The starting design was an antibody Fv directed at a phage tail assembly protein from Helicobacter pullorum. The structures and binding effects described here were all computed, and none was measured.

Target sequence: MKKEFNINGKKITMRVPLVRDLKAVGNISNAIDQEIVLIANLTGLHKDEIEELEIKDYTPLQKELKGFLE

Starting design: VH: QVQLLESGAELARPGASVKLSCKASGYTFTSYSIQWVRQRPGQGLEWIGAIFIKFGYARYSQKFKGKATLTADTSSSTASMQLSSLASEDSAVYYCARSKLQMDYWGQGTSVTVSS VL: DIQMTQSPSSLSASLGGKVTITCKANQDVFNSVAWYQHKPGKGPRLLIYYASTLQSGISSRFSGSGSGRDYSFSISNLEPEDAATYYCLQDLILSSTFGGGTKLEIK

A model of the two together, with the target as the first chain:
């Protein structure tokens, strides 16, 4: 359904992706940028906020999204 | 027991199309993506693309956009890849693999030979 | 697409020895790197994922490390069964790229 994360003391919620969410990033050619935009759309965070995360905070979001898709 | 059974060897002429299949069993088909990888003779592995089965959504490497088309049929637990406009450089062994976070189980490979 | 430059392309090593293989990405891949073993006539086998996590059932003689753009894979206490071609793979959410591979011979 959805997943909650605690990042820098802030509660962040990621919703389950829809097909339209995947289509919305389909024309982004850079694989990292594509992934970051998708995460931003599903969490409500700005792209810049995702780009500034440390690896320890980014990886849980990445794993959860990849798990939603598979 | 998990099994990915790939279709048999293909021999094709330049310009033709072929459709390779990957029949899954022993697990919930819609809970994994199916990924496709090829190896040309004397070359390394190349990632072709992935189909996210529950979404019916496919992604391709730039090299294979327009060359490969990925589909899946959940009623038969079968993923397929159509290769179009075949050329000699498309002669290769083609693998399917299931993935949940990682590609953890692979088929045996299907040989495709394109010759004039 | 992200490029993965794998080195060396081949190497030869003695039983009981240790080898190290590297992959360099052309941009940060946030530890989304896996390592595969490929032997003729078989499908590839997953060894390491997320740069350093050992796959279940895989010997601890295999290890991985790295961050950012630079990743390494090592095999210690080499056995005859380790003769194979090894590949790094960047496996981001929606696309992947293999390195060129490293053929390991055991002498």
């Amino acid at each position: 359904m959805k997943k909650e994360f605690n990042i820098n003391g802030k509660k962040i919620t990621m919703r389950v992706p829809l097909v339209r969410d995947l289509k919305a990033v389909g024309n982004i050619s850079n694989a990292i940028d594509q992934e970051i935009v998708l995460i931003a759309n599903l969490t409500g965070l700005h792209k810049d906020e995702i780009e500034e995360l440390e690896i320890k905070d980014y990886t849980p979001l990445q794993k959860e999204l990849k798990g939603f898709l598979e | 027991q998990v099994q990915l059974l790939e279709s048999g060897a293909e021999l094709a002429r330049p310009g033709a199309s072929v459709k390779l299949s990957c029949k899954a069993s022993g697990y919930t088909f819609t809970s994994y993506s199916i990924q496709w990888v090829r190896q040309r003779p004397g070359q390394g592995l190349e990632w072709i693309g992935a189909i996210f089965i529950k979404f019916g959504y496919a992604r391709y490497s730039q090299k294979f956009k327009g060359k490969a088309t990925l589909t899946a049929d959940t009623s038969s637990s079968t993923a397929s890849m159509q290769l179009s406009s075949l050329a000699s450089e498309d002669s290769a062994v083609y693998y399917c693999a299931r993935s949940k976070l990682q590609m953890d189980y692979w088929g045996q490979g299907t040989s495709v030979t394109v010759s004039s | 697409d992200i490029q993965m430059t794998q080195s060396p392309s081949s190497l030869s090593a003695s039983l009981g020895g240790k080898v190290t293989i590297t992959c360099k990405a052309n941009q940060d891949v946030f530890n989304s790197v896996a390592w595969y073993q490929h032997k003729p006539g078989k499908g590839p086998r997953l060894l390491i994922y997320y740069a350093s996590t050992l796959q279940s059932g895989i010997s601890s003689r295999f290890s991985g490390s790295g961050s950012g753009r630079d990743y390494s894979f090592s095999i210690s206490n080499l056995e005859p069964e380790d003769a194979a071609t090894y590949y790094c793979l960047q496996d981001l959410i929606l696309s992947s790229t293999f390195g060129g591979g490293t053929k390991l011979e055991i002498k």

Numbering runs sequentially along each chain. Antibody residues carry VH or VL, and all others are the target's.

The heavy chain surrounded E70, the last residue of the target sequence, with hydrogen bonds from VH S33, K54, S99, K100 and L101. Nearby, VH F52, F55 and Y57 covered a hydrophobic patch including L22 and L69. The light chain lay across the target's helices, with VL F30 against I32, I55 and Y58, and VL I93 against E35, Q62, L65 and K66. This design was the first template, the running best on which each mutant was built and against which it was judged.

## VH S31Y

The CDR-H1 mutation VH S31Y ranked about the same as the template, which was kept. Serine only grazed E70, and tyrosine did no more, so the larger ring apparently found nothing useful to reach.

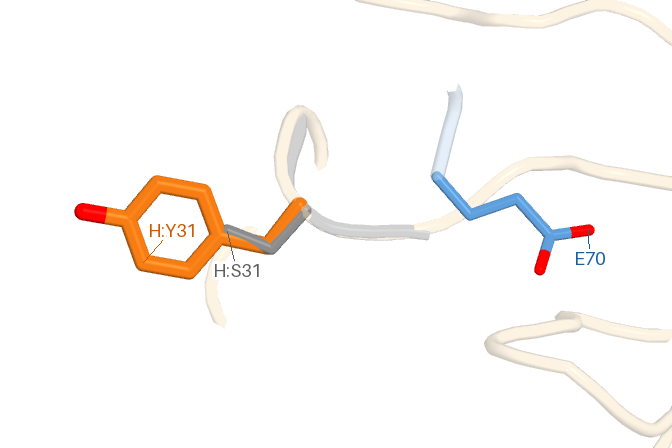
VH S31Y beside target E70, with the old side chain gray, the new one orange and target residues blue. Throughout, dashed lines are the polar contacts of just the one model drawn; the description keeps to bonds found in a majority of the models.

## VH K100R and VL F30K

Combining VH K100R in CDR-H3 with VL F30K in CDR-L1 gave much lower predicted affinity. VH K100 had rested on E70 and bonded to its backbone, while VL F30 had covered I32, I55 and Y58. The mutant could not be placed reliably, and neither mutation could be blamed individually.

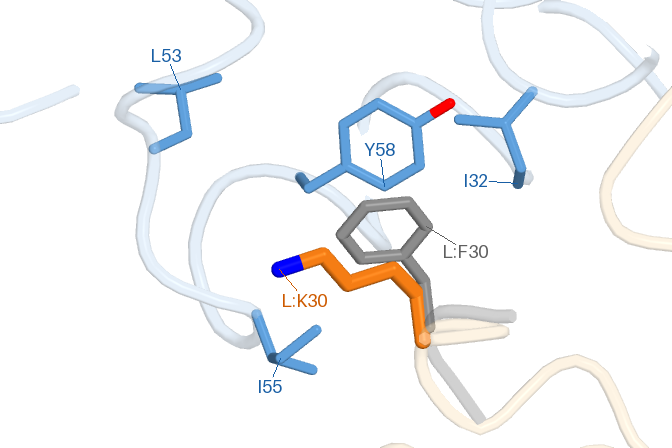
VL F30K laid onto the template's pose, near target I32, L53, I55 and Y58.

## VL F30K and I93V

VL F30K paired with VL I93V in CDR-L3 underperformed badly in silico. One mutation replaced an aromatic ring with a charged chain, and the other shortened the side chain lying against E35, Q62, L65 and K66. No dependable pose emerged to show which mattered.

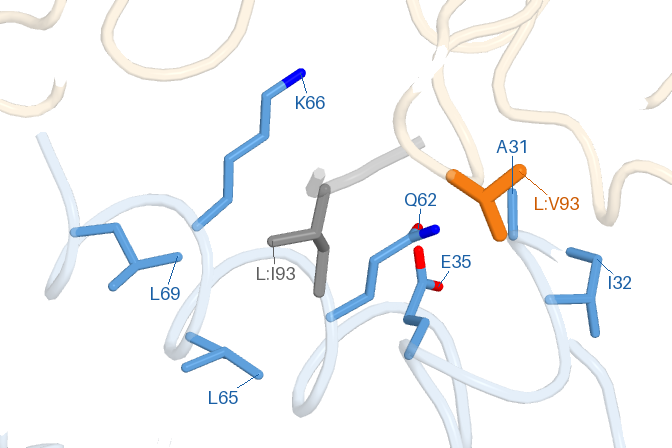
VL I93V laid onto the template's pose, near target E35, Q62, L65 and K66.

## VL D91E and I93F

Two CDR-L3 mutations, VL D91E and I93F, together ranked far worse. VL E91 preserved the backbone hydrogen bond to K66. VL F93 still touched E35 and L65, but traded Q62 and K66 for L38 and L69. Elsewhere, VH Y57 lost its bond to L22, and VL L92 left A31. The ring may have been too bulky, although it was not tested alone.

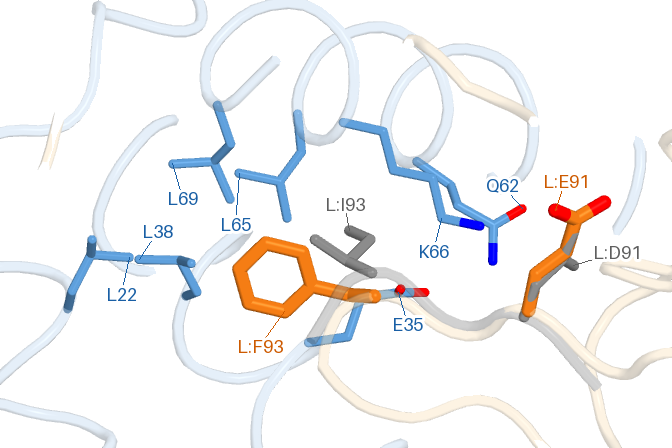
VL D91E and I93F near target E35, L38, Q62, L65, K66 and L69.

## VL Q27L and I93V

With VL Q27L in CDR-L1 and VL I93V, predicted affinity was higher, and this mutant became the template. VL Q27 had hydrogen-bonded to N30 and touched I32, whereas leucine simply leaned on N30. Valine, branched like isoleucine but smaller, kept the same partners, including the backbone bond to E35. VL L94 lost touch with Q34. These contacts did not explain the gain.

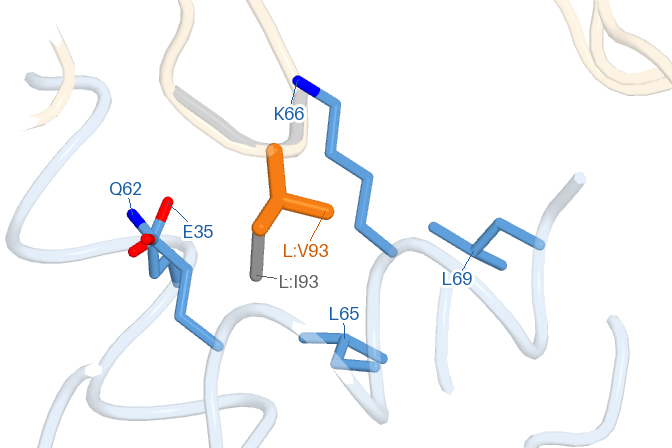
VL I93V near target E35, Q62, L65, K66 and L69.

## VL F30K

Introduced alone, VL F30K ranked far worse than the new template. The phenylalanine had sat against I32, I55 and Y58, and with lysine there was no trustworthy pose. In this background, the single mutation was enough to unsettle the modelled complex.

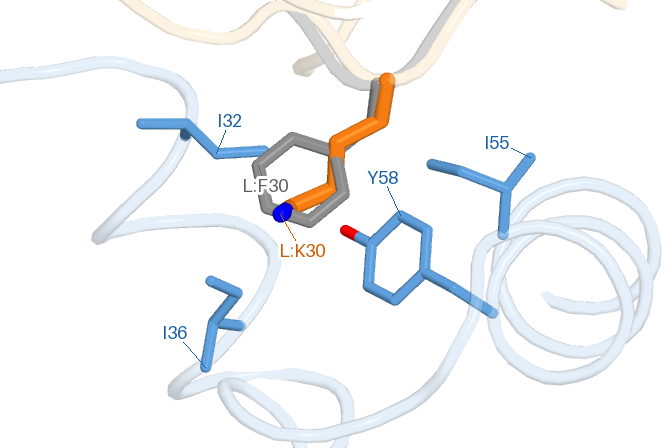
VL F30K laid onto the template's pose, near target I32, I36, I55 and Y58.

## VH F55V and R59L

The CDR-H2 pair VH F55V and R59L outperformed the template in silico and replaced it. Valine retained L69 but gave up phenylalanine's contacts with P17 and L22. Leucine lost arginine's hydrogen bond to Q34 and found no lasting partner.

Meanwhile, VH K54 gained a bond to the G67 backbone and VL L94 returned to Q34, though VH Y57 lost its bond to L22 and VH K100 eased off E70. The smaller side chains may have let the loops settle differently, but their contributions could not be separated.

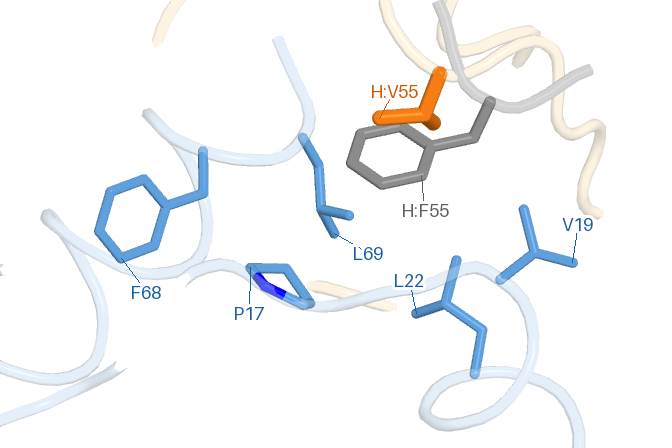
VH F55V near target P17, V19, L22, F68 and L69.

## VL N31F

Predicted affinity was lower with VL N31F in CDR-L1, so the template stayed. The ring packed against I55, which asparagine had only brushed, and VL D91 gained a salt bridge to K66. However, VH K54 lost its G67 bond and its packing on E70, and VL L27 left N30. The local gain seemed to cost contacts elsewhere.

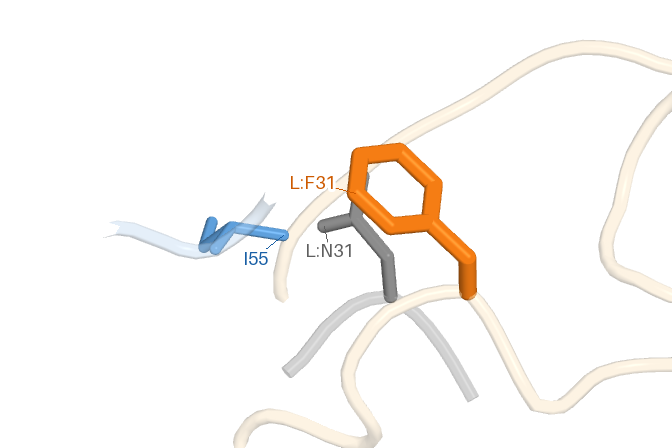
VL N31F beside target I55.

## VL F30K

On the template now carrying VH V55 and L59, VL F30K ranked better and was carried forward. Lysine lost phenylalanine's contact with I36 but still lay against I32, I55 and Y58, and it added a hydrogen bond to the E51 backbone. VH Y57 also gained K23, and VL L27 gained I32.

Lysine suits such a site in principle, because its hydrocarbon stem can pack while its amine reaches a carbonyl. Only the CDR-H2 pair distinguished this mutant from the earlier single VL F30K, suggesting that those mutations allowed a fit that accommodated it.

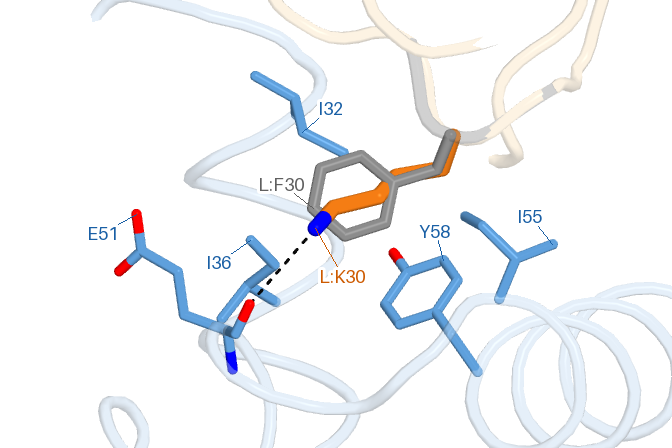
VL F30K near target I32, I36, E51, I55 and Y58.

## VL L94T

VL L94T, in CDR-L3, lowered predicted affinity sharply. Leucine had packed against Q34 and L38, and the mutant had no reliable pose. Threonine, shorter and more polar, probably could not supply the same nonpolar surface.

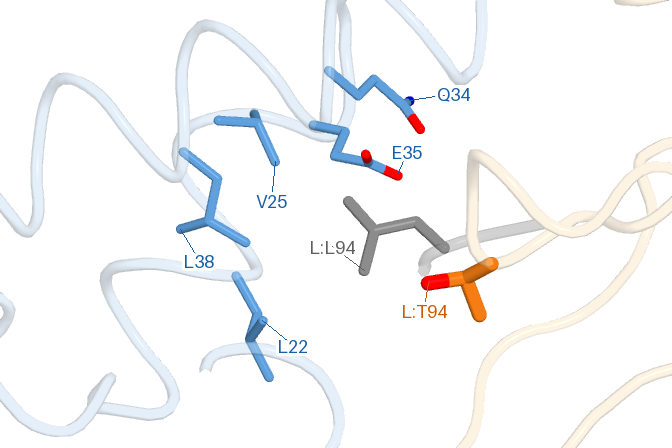
VL L94T laid onto the template's pose, near target L22, V25, Q34, E35 and L38.

## VH S31R and VL L94H

The mutant combining VH S31R and VL L94H ranked far worse. Its pose was uncertain. VH S31 had scarcely touched E70, whereas VL L94 had been seated on Q34 and L38. Given the threonine result, the polar histidine was the likelier cause, though the arginine could not be excluded.

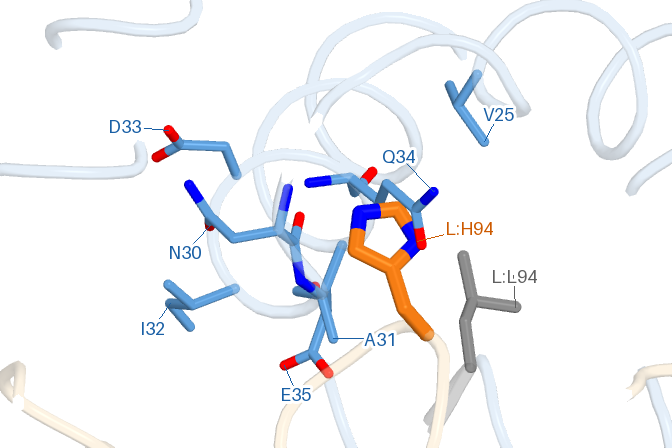
VL L94H laid onto the template's pose, near target V25, A31, Q34 and E35.

## VH L101G and VL D91Y

VH L101G in CDR-H3, together with VL D91Y, underperformed by a wide margin in silico. VH L101 had packed on K63 and K66, its backbone bonding to K66 and E70, and the VL D91 backbone had also bonded to K66. No convincing pose remained. Glycine removed a packing surface and tyrosine replaced a negative charge near K66 with bulk, so either could have been responsible.

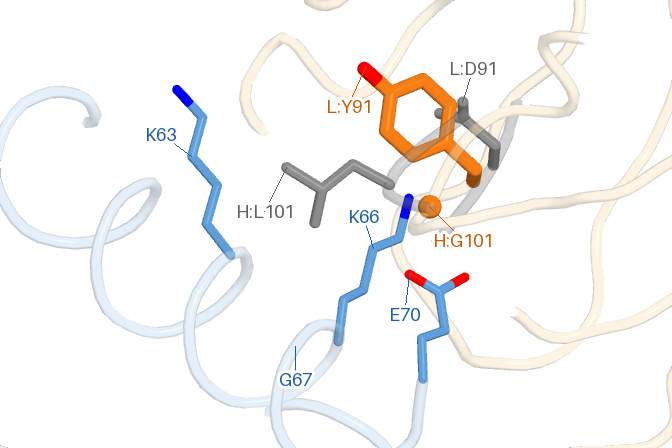
VH L101G and VL D91Y laid onto the template's pose, near target K63, K66, G67 and E70.

## VH K54L

Predicted affinity fell steeply with VH K54L in CDR-H2. Lysine had packed on E70 and bonded to the backbones of G67 and E70, plausibly capping the exposed carbonyls at the end of the helix. Leucine's side chain can donate no hydrogen bonds, which may explain why the mutant lacked a dependable pose.

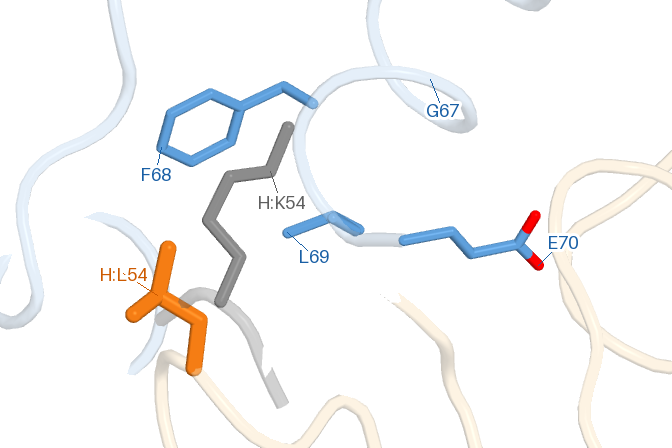
VH K54L near target G67, F68, L69 and E70.

## VH S99T and VL N31F

VH S99T in CDR-H3, combined with VL N31F, ranked worse. Threonine lost serine's hydrogen bond to E70, and phenylalanine packed on I55, as asparagine already did in this template. The bonds from VH S33 to E70 and VH K54 to G67 also disappeared, as did VH V55's contact with L69. Since VL N31F had already underperformed alone, threonine's share was unclear.

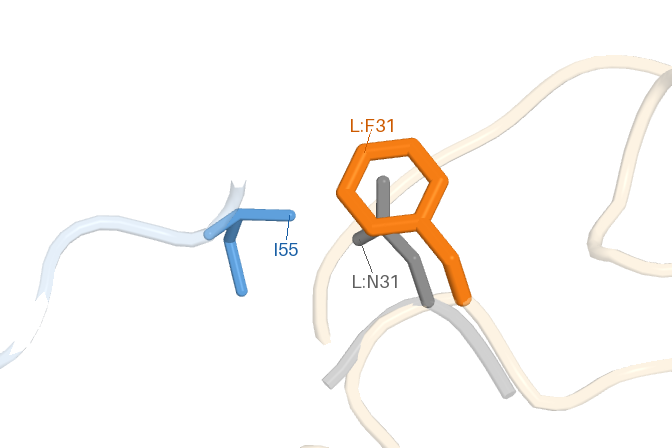
VL N31F beside target I55.

## VH S99E and VL S32A

Pairing VH S99E with VL S32A in CDR-L1 gave far lower predicted affinity. The serines had hydrogen-bonded to E70 and Q62 respectively, and neither replacement held a steady contact. The pose shifted, and VL V93 left Q62. Glutamate may have been repelled by E70, while alanine lacked the hydroxyl to engage Q62.

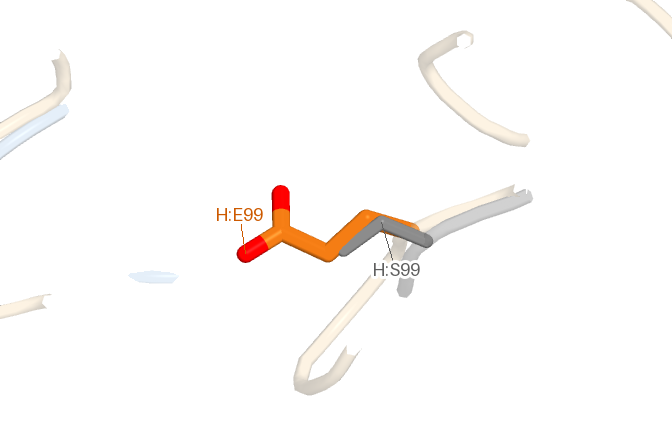
VH S99E, with the old binder laid onto the new pose and no target residue close enough to draw.

## VH V55F and K100N

Restoring phenylalanine through VH V55F, alongside VH K100N, ranked far worse. Valine had rested on L69, while VH K100 by now only skimmed E70. Every mutant combining VH F55 with VL K30, this one included, lacked a reliable pose. That suggested an incompatibility, although the asparagine might also have contributed.

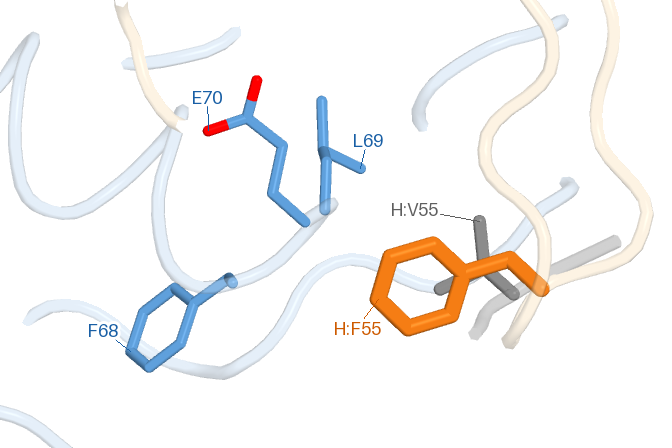
VH V55F laid onto the template's pose, near target F68, L69 and E70.

## What the target wanted

The best design carried VH F55V and R59L with VL Q27L, F30K and I93V. It ranked far better than the start, with a confidently predicted interface.

Final design: VH: QVQLLESGAELARPGASVKLSCKASGYTFTSYSIQWVRQRPGQGLEWIGAIFIKVGYALYSQKFKGKATLTADTSSSTASMQLSSLASEDSAVYYCARSKLQMDYWGQGTSVTVSS VL: DIQMTQSPSSLSASLGGKVTITCKANLDVKNSVAWYQHKPGKGPRLLIYYASTLQSGISSRFSGSGSGRDYSFSISNLEPEDAATYYCLQDLVLSSTFGGGTKLEIK

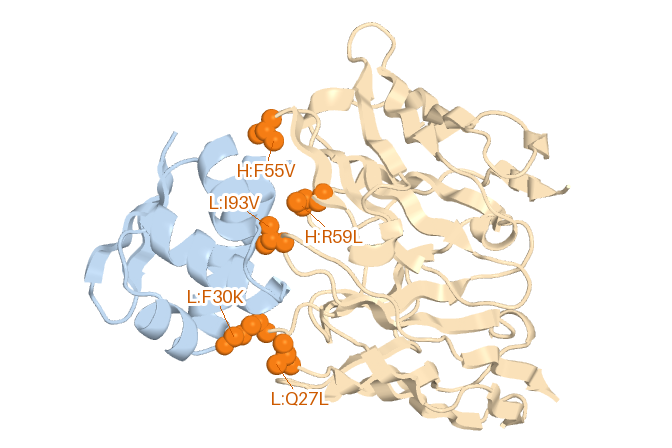
The whole final complex, with the target pale blue, the binder pale orange and side chains that differ from the start as orange spheres.

The predictions favored hydrogen-bond donors around E70: small serines at VH 33 and 99, and lysine at VH 54 reaching the target backbone. Beside them, VH F52, V55 and Y57 covered the hydrophobic patch, while VH L101 packed on K63 and K66.

In the light chain, they favored compact aliphatic side chains, with VL L92 against A31 and I32, VL V93 between E35 and L65, and VL L94 on Q34 and L38. VL S32 supplied a hydroxyl for Q62. Lysine at VL 30 combined packing with a bond to E51, but was favored only once VH V55 and L59 were in place.

The clearest things to avoid, by prediction, were leucine at VH 54, threonine at VL 94 and phenylalanine at VL 31. Rings at VL 91, 93 or 94, glutamate at VH 99 and glycine at VH 101 were also suspect, though each was seen only alongside another mutation.